The target is a DUF211 domain-containing protein from a Thermoproteota archaeon.

Target sequence: MLLGLSSNSKEDSNKKISITRLVFDVVKPHKPDIVELSEAIAKLNGVKRVDIDVKDYDSNIERLRLVTVGDSLDLEIIKKTIKEYGGNVASLDGVSTLGESEEEK

Starting binder, an antibody Fv with heavy chain (H:) and light chain (L:), each numbered straight through from its first residue: VH: EVQLLESGGGLVRPGGSLRLSCAASEFTLDDYIMVWVRQAPGKGLEWVSAIYAVLGATYYADSVKSRFTISRDNSKNTLYLQMNSLRAEDTAVYYCARREYSGSPLLDLWGRGTLVTVSS VL: QSVLTQPPSVSAAPGQKVAVSCSGSSSNLGSGFVSWYQQLPGTAPKLLIYDNNKRPSGIPDRFSGSKSGTSATLGITGLQTGDEADYYCGTSGSSASEIVFGGGTRLTVL

Co-folded model of the target and the binder:
Amino acid sequence: MLLGLSSNSKEDSNKKISITRLVFDVVKPHKPDIVELSEAIAKLNGVKRVDIDVKDYDSNIERLRLVTVGDSLDLEIIKKTIKEYGGNVASLDGVSTLGESEEEK
Amino acid sequence: EVQLLESGGGLVRPGGSLRLSCAASEFTLDDYIMVWVRQAPGKGLEWVSAIYAVLGATYYADSVKSRFTISRDNSKNTLYLQMNSLRAEDTAVYYCARREYSGSPLLDLWGRGTLVTVSS
Amino acid sequence: QSVLTQPPSVSAAPGQKVAVSCSGSSSNLGSGFVSWYQQLPGTAPKLLIYDNNKRPSGIPDRFSGSKSGTSATLGITGLQTGDEADYYCGTSGSSASEIVFGGGTRLTVL
Repeated sequence: MLLGLSSNSKEDSNKKISITRLVFDVVKPHKPDIVELSEAIAKLNGVKRVDIDVKDYDSNIERLRLVTVGDSLDLEIIKKTIKEYGGNVASLDGVSTLGESEEEK
Repeated sequence: EVQLLESGGGLVRPGGSLRLSCAASEFTLDDYIMVWVRQAPGKGLEWVSAIYAVLGATYYADSVKSRFTISRDNSKNTLYLQMNSLRAEDTAVYYCARREYSGSPLLDLWGRGTLVTVSS
Repeated sequence: QSVLTQPPSVSAAPGQKVAVSCSGSSSNLGSGFVSWYQQLPGTAPKLLIYDNNKRPSGIPDRFSGSKSGTSATLGITGLQTGDEADYYCGTSGSSASEIVFGGGTRLTVL
């Protein structure tokens, strides 16, 4: 099993994997508003930009496309924050992941 | 078995301080938004304060801002309300409550309450 | 005055039905969902209805809720003397963290 130590990707422990973008389909009531929700997510570690678009709207609910962009995004923390601000994640519709070594810029 | 238990209420003079505690059993307190609600004798319910789980952000009713501080100690699974500069209108039963997800805030678990009396 | 308006009291005989109203504005009930809480004499409040019309586990189906526009209603059928309590509606306030309550309605079962 020492052959796995030479050039096998299982042995490359210095490779950094970073989620850089998450796209959510979110259902929420009209309150709290999407400004409060976007600000809460923007305060999370690693988040650089939050884009929220209202896709559908009726008297009780709104349906959102919610995009988070950044470095080393934490899916579970972002989902929990969405929930704390009234959102229910209906689906995760997109993910971008960057594989970088620590030596890359 | 899932429960909240408040303590620390009592009689205090105007301008005094008290620290209320709320011990949580059989759930992890820092997984939830935790809330204080008060009820003056013979009156309705009034939201006082909240602490959010993810960032620990704190929020207060205007009537208590700068005088009250909500906090938690996760190692003791306990919520606190530090009340300073107490006034007669702060006299109430103080409830801690757990906020659950929903379309609007809802309080699905309440403690028994602890009485705070502010009197000369 | 409470942000949400409830009648101070309602009454009905055992076995009958009663409705408890809750009136708000477009900025609270009109844009959020209602919860209802029961407070029996000398006890803490208990969640009775959430998301306008849903019952938590353990709440019998003779308790019901509805919301239309800026008004909400708690319905109780098959009244029992043990239903005698104060009932509060609640919803979101002006920010994500704030909860606003109605002034409460005292139900008397004659």

Every structure and binding outcome here is computed, not measured, and any of them may be mistaken. Residues without a prefix belong to the target.

### Trial 1: H:Y59->S with L:S92->R

Q: I only have budget for variants that improve binding. Does H:Y59->S plus L:S92->R qualify? In the parent sequence, H:Y59 in CDR-H2 hydrogen-bonds to Y85, and L:S92 in CDR-L3 only grazes K31.

A: It doesn't; predicted binding drops sharply, so the parent sequence stays. The model finds no dependable placement for either new residue. One plausible factor is charge: the arginine arrives close to K31, which is also positive. The trial can't say which mutation does more harm.

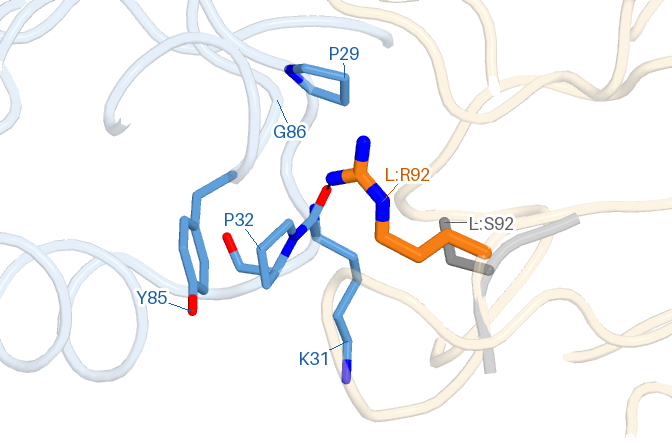
Close-up of L:S92->R, with the old side chain in gray, the new one in orange, and target residues P29, K31, P32, Y85 and G86 in blue. Only one of the repeated predictions is pictured each time, with dashes for its possible hydrogen bonds; the description keeps to bonds found in a majority of the models.

### Trial 2: L:S27->G

Q: What verdict would you give L:S27->G for binding the target? This CDR-L1 serine hydrogen-bonds to K31 through its own backbone.

A: Neutral; predicted binding is about level, and the parent sequence is kept. Glycine makes the same backbone hydrogen bond to K31. The serine side chain probably adds little here, since the contact never depended on it.

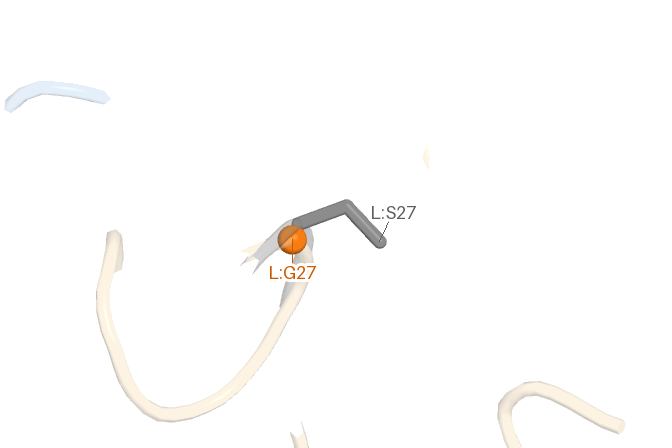
Close-up of L:S27->G, where no target residue lies close enough to be drawn.

### Trial 3: H:I33->S with H:G103->E

Q: After H:I33->S and H:G103->E, how well does this binder bind? H:I33 in CDR-H1 packs against E84, while H:G103 in CDR-H3 makes only slight contact with P29 and K31.

A: Probably less well than before, so neither mutation is carried forward. The new serine hydrogen-bonds to E84 and the new glutamate to N88. Elsewhere, H:D31 loses its salt bridge with K80, and H:V54 loses both its packing and its backbone hydrogen bond at E84. The likely reason is that two new polar contacts don't repay those losses, though the pair can't be untangled.

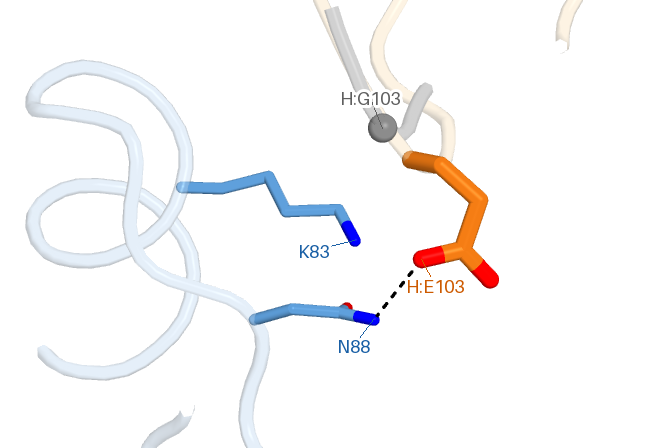
Close-up of H:G103->E, with the old binder laid onto the new pose and target residues K83 and N88 shown.

### Trial 4: H:D31->Y with L:A96->Y

Q: Suppose H:D31->Y and L:A96->Y were present. Would this binder become a poorer binder of the target? H:D31 in CDR-H1 forms a salt bridge with K80. L:A96 in CDR-L3 packs on P32 and Y85, and its backbone hydrogen-bonds to E36.

A: Yes, a much poorer one by prediction, and the parent sequence stands. L:Y96 keeps the old contacts and also packs on K31 and G86, so its contacts don't explain the fall. H:Y31 reaches K80 only through a backbone hydrogen bond. Losing the polar side-chain contact with that lysine may be what hurts, but the two mutations were tried only together.

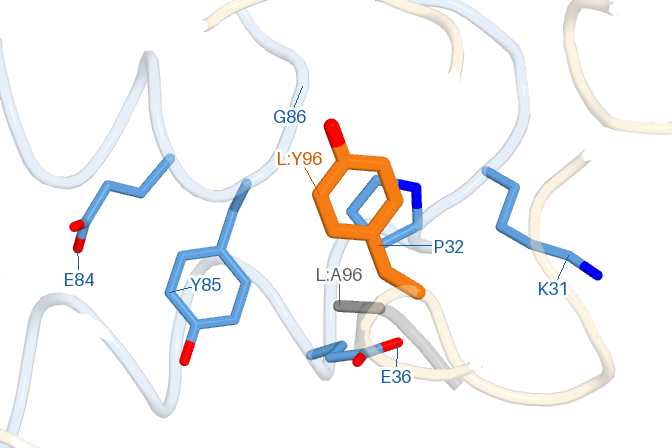
Close-up of L:A96->Y, with target residues K31, P32, E36, E84, Y85 and G86.

### Trial 5: H:Y52->E with L:S31->N

Q: Kindly let me know what you would expect H:Y52->E with L:S31->N to do to the strength of binding, if anything. H:Y52 in CDR-H2 packs on E84 and Y85. L:S31 in CDR-L1 packs on K31 and shares a backbone-to-backbone hydrogen bond with it.

A: Probably weaken it, and by a lot; the parent sequence is unchanged. Neither new residue gets a reliable position in the model. A likely contributor is H:E52, which swaps an aromatic ring for a negative charge in a spot that faces the equally negative E84. How much L:N31 adds to the damage is unknown.

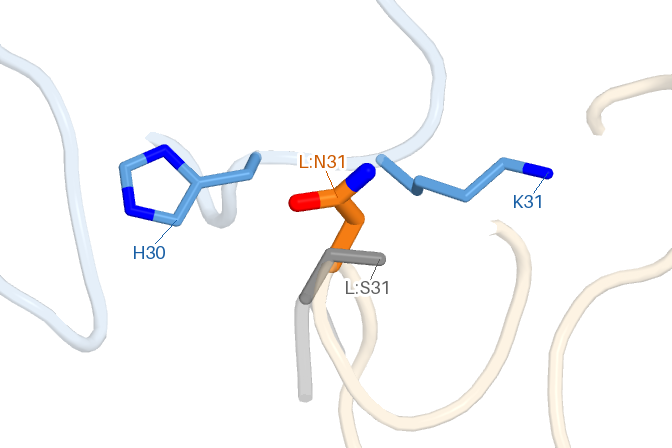
Close-up of L:S31->N, with target residues H30 and K31.

### Trial 6: H:S102->P with L:F33->L

Q: I would like to ask, if you don't mind, whether H:S102->P together with L:F33->L is bad news for the binding of the binder. H:S102 in CDR-H3 just brushes G86, while L:F33 in CDR-L1 packs on P29, N60 and I61.

A: Yes, it's bad news: binding is predicted to fall, and the parent sequence remains. H:P102 gains packing on K83 and E84. L:L33 keeps only P29, and the backbone pairing between L:S31 and K31 disappears. Leucine is smaller than phenylalanine and probably covers less of this surface, though the proline may also play a part.

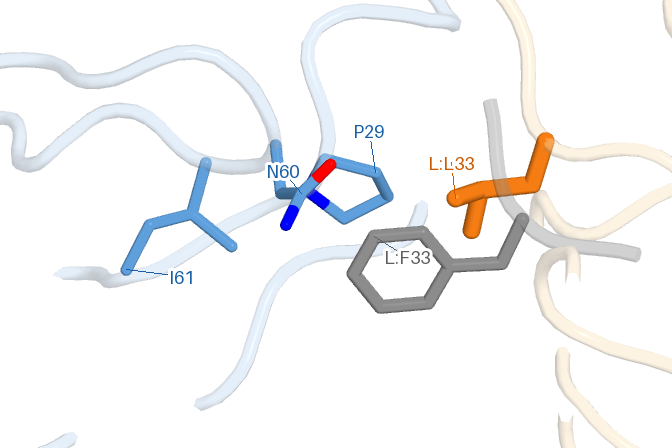
Close-up of L:F33->L, with target residues P29, N60 and I61.

### Trial 7: H:Y101->W

Q: I only have budget for variants that improve binding. Does H:Y101->W qualify? The tyrosine, in CDR-H3, packs on K83 and G86.

A: It doesn't; predicted binding goes down, and the parent sequence keeps its tyrosine. The tryptophan still packs on K83 but loses G86. It is also aromatic, so its greater bulk is the likelier problem.

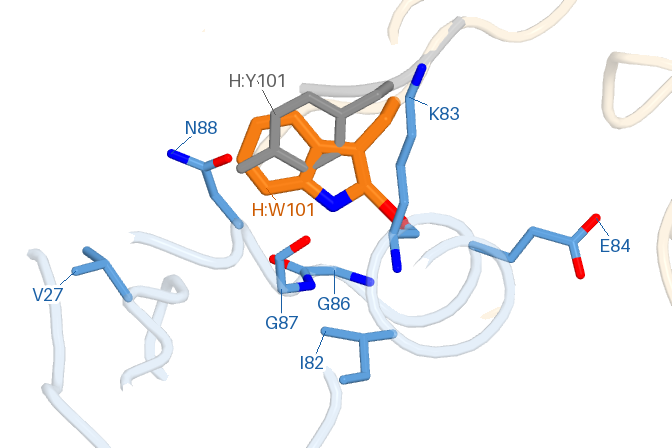
Close-up of H:Y101->W, with target residues V27, I82, K83, E84, G86, G87 and N88.

### Trial 8: H:L55->Y with L:S94->Q

Q: What verdict would you give H:L55->Y with L:S94->Q for binding the target? H:L55 in CDR-H2 packs on K43 and L44, and L:S94 in CDR-L3 lightly touches K31.

A: Unfavourable; binding is predicted to go down, and the parent sequence carries on. H:Y55 hydrogen-bonds to N45, at both its backbone and its side chain, and still packs on L44, but gives up K43. L:Q94 makes only faint contact with K31 and E36. Tyrosine may simply be too large for leucine's place, though the glutamine can't be cleared of blame.

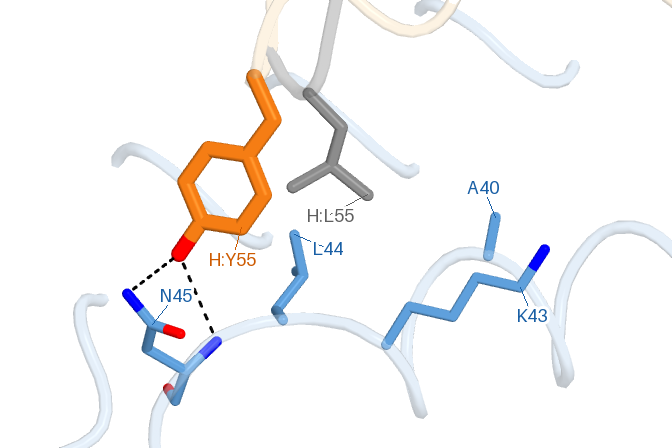
Close-up of H:L55->Y, with target residues A40, K43, L44 and N45.

### Trial 9: H:L55->F

Q: After H:L55->F, how well does this binder bind? The parent sequence still has leucine here, packed on K43 and L44.

A: Probably much less well than before, so the leucine stays. The contacts don't explain this: phenylalanine keeps K43 and L44 and adds packing on A40. The ring's extra size may carry a cost that a list of contacts doesn't show.

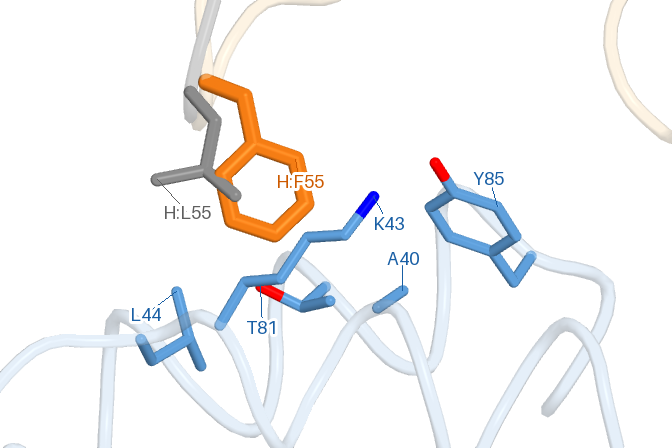
Close-up of H:L55->F, with target residues A40, K43, L44, T81 and Y85.

### Trial 10: H:G103->V with L:F33->T

Q: Suppose H:G103->V and L:F33->T were present. Would this binder become a poorer binder of the target? H:G103 barely meets P29 and K31, and L:F33 packs on P29, N60 and I61.

A: Yes, a far poorer one by prediction, and the parent sequence is retained. Neither new residue holds a lasting contact with the target. Threonine is probably too small to cover what phenylalanine did, although the valine's share in the loss is unclear.

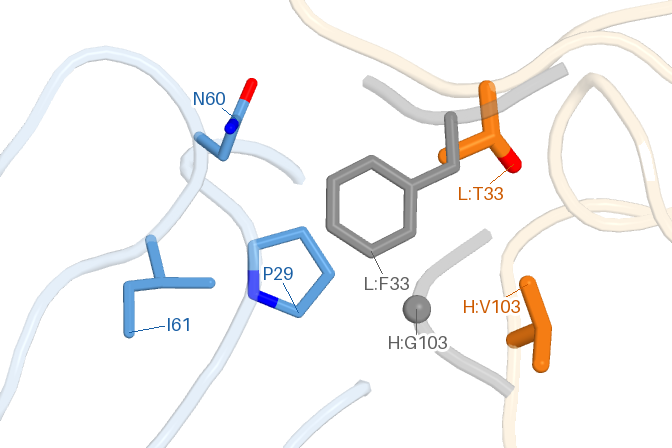
Close-up of H:G103->V and L:F33->T, with target residues P29, N60 and I61.

### Trial 11: H:Y101->K

Q: Kindly let me know what you would expect H:Y101->K to do to the strength of binding, if anything. The tyrosine packs on K83 and G86.

A: Probably weaken it, so the parent sequence doesn't change. The lysine has only glancing contact with K83 and E84. It gives up the aromatic ring and places a positive charge near K83, another positive residue, which likely counts against it.

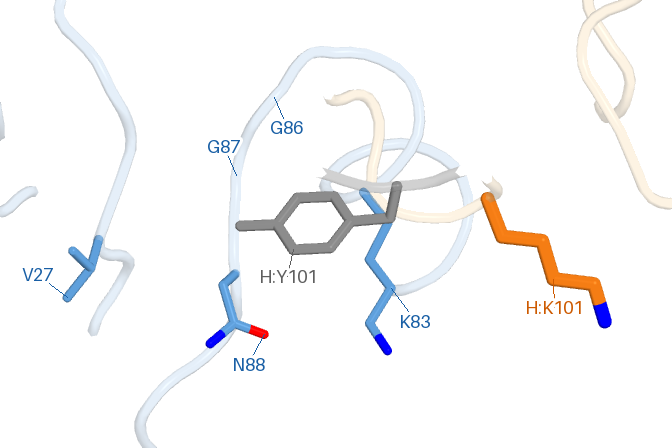
Close-up of H:Y101->K, with target residues V27, K83, G86, G87 and N88.

### Trial 12: L:F33->R

Q: I would like to ask, if you don't mind, whether L:F33->R is bad news for the binding of the binder. The phenylalanine packs on P29, N60 and I61.

A: No, it's good news: binding is predicted to improve, and L:R33 joins the parent sequence. The arginine still packs on P29, and its side chain hydrogen-bonds to the backbone of N60. Elsewhere, H:S102 gains a backbone-to-backbone hydrogen bond with E84, while H:Y59 loses its bond to Y85. Arginine is long and polar, so it can probably cover the proline and still make a hydrogen bond.

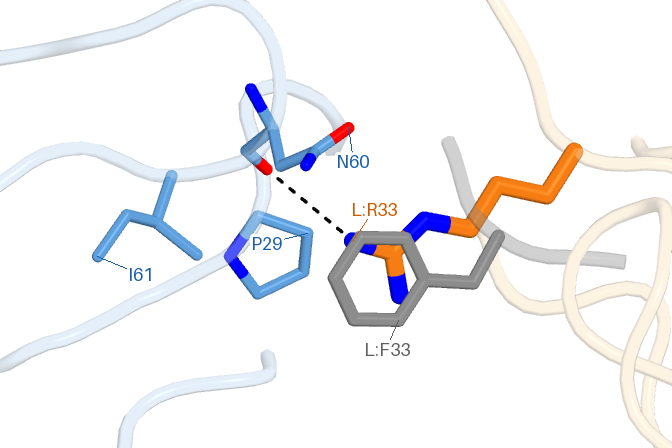
Close-up of L:F33->R, with target residues P29, N60 and I61.

### Trial 13: H:I33->L with H:A53->L

Q: I only have budget for variants that improve binding. Do H:I33->L and H:A53->L qualify, now that the parent sequence carries L:R33? H:I33 packs on E84, and H:A53 in CDR-H2 hydrogen-bonds to E84 through its backbone.

A: They don't; predicted binding goes down, and neither is kept. The contacts give no clear reason. H:L33 still packs on E84, and H:L53 keeps its backbone bond while adding packing on K80 and E84. The added bulk at H:53 may fit badly, but that is a guess.

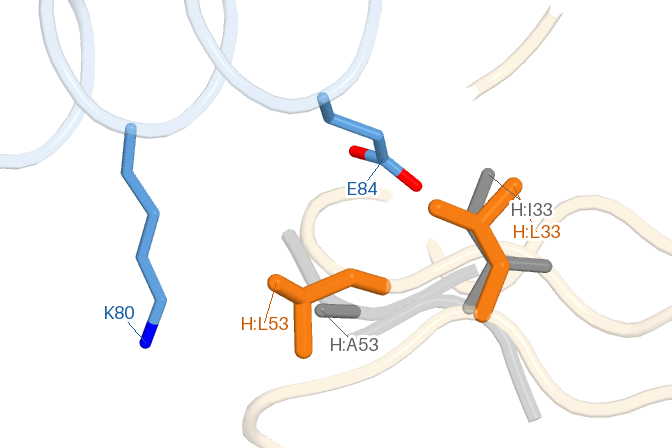
Close-up of H:I33->L and H:A53->L, with target residues K80 and E84.

### Trial 14: H:D31->N with H:Y101->H

Q: What verdict would you give H:D31->N with H:Y101->H for binding the target? H:D31 forms a salt bridge with K80. In the current parent sequence, H:Y101 packs on P29, P32, E84, Y85 and G86.

A: Favourable; binding is predicted to go up, and both mutations enter the parent sequence. H:N31 replaces the salt bridge with a hydrogen bond to K80. H:H101 packs on just E84 and G86, and the H:S102 side chain gains a hydrogen bond to the backbone of E84. Histidine is a smaller aromatic, which may suit this spot, but the gain belongs to the pair.

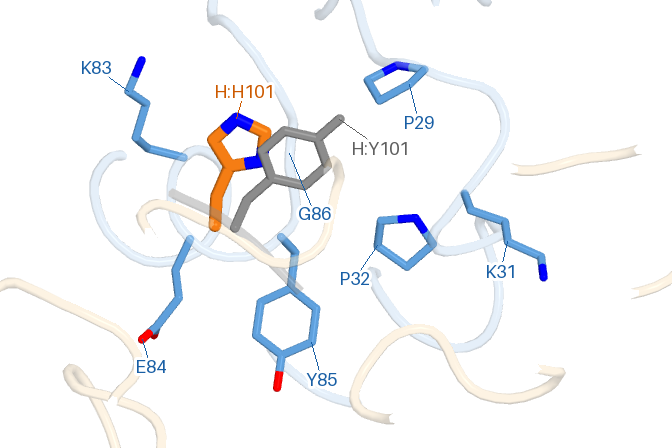
Close-up of H:Y101->H, with target residues P29, K31, P32, K83, E84, Y85 and G86.

### Trial 15: H:S102->L

Q: After H:S102->L, how well does this binder bind? In the parent sequence, H:S102 hydrogen-bonds to the backbone of E84 through both its backbone and its side chain.

A: Probably about as well as before, so the serine stays. The leucine keeps the backbone-to-backbone bond and packs on P32 and Y85, while H:Y52 loses its packing on Y85. Greasy contact probably makes up for the lost side-chain hydrogen bond.

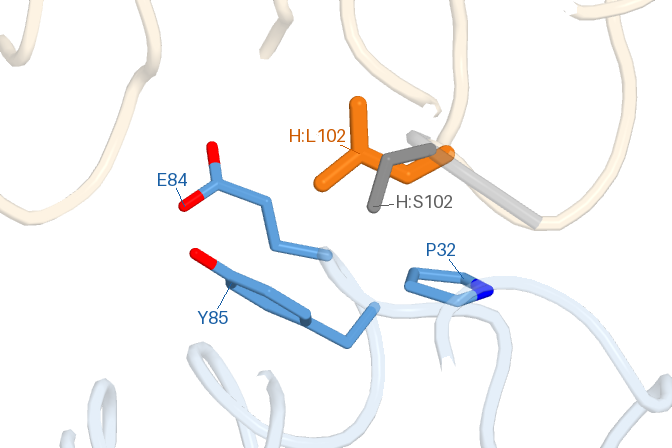
Close-up of H:S102->L, with target residues P32, E84 and Y85.

### What this target wants from a binder

The best design overall is the parent sequence after trial 14. It carries L:F33->R, H:D31->N and H:Y101->H, and is predicted to bind far better than the starting binder.

Final binder sequence: VH: EVQLLESGGGLVRPGGSLRLSCAASEFTLDNYIMVWVRQAPGKGLEWVSAIYAVLGATYYADSVKSRFTISRDNSKNTLYLQMNSLRAEDTAVYYCARREHSGSPLLDLWGRGTLVTVSS VL: QSVLTQPPSVSAAPGQKVAVSCSGSSSNLGSGRVSWYQQLPGTAPKLLIYDNNKRPSGIPDRFSGSKSGTSATLGITGLQTGDEADYYCGTSGSSASEIVFGGGTRLTVL

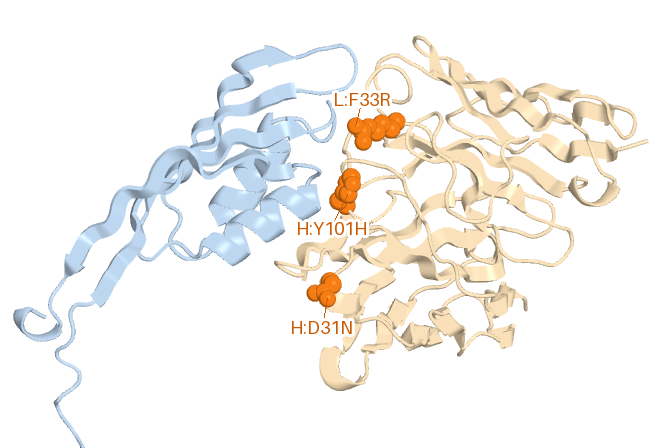
The whole final complex, with the target in pale blue, the binder in pale orange, and the side chains that differ from the start as orange spheres.

The predictions favor a heavy chain that gathers around K80 and E84. At H:31 they favor a polar side chain that hydrogen-bonds to K80; asparagine does this in the best design, so a full salt bridge isn't essential. H:I33 and H:Y52 pack on E84, and every swap tried at either lowered the prediction, always alongside a second mutation. An acid at H:52 looks especially risky so near E84.

H:L55, against K43 and L44, is best left as leucine: phenylalanine alone did much worse, and tyrosine did worse in a pair. At H:101, tryptophan and lysine each fell short of tyrosine, while histidine appears in the winning pair, which hints at a modest-sized aromatic. H:102 is more forgiving, provided its backbone bond to E84 survives.

On the light chain, L:33 favors a long side chain that can lie on P29 and also offer polarity. Arginine succeeds alone; leucine and threonine appear only in weaker pairs. Around K31, the binder relies largely on backbone hydrogen bonds, so L:S27 tolerates glycine. Adding positive charge close to K31 or K83 is best avoided, as is assuming that more contacts mean tighter binding: H:L55->F gained one and was still predicted to bind much less well.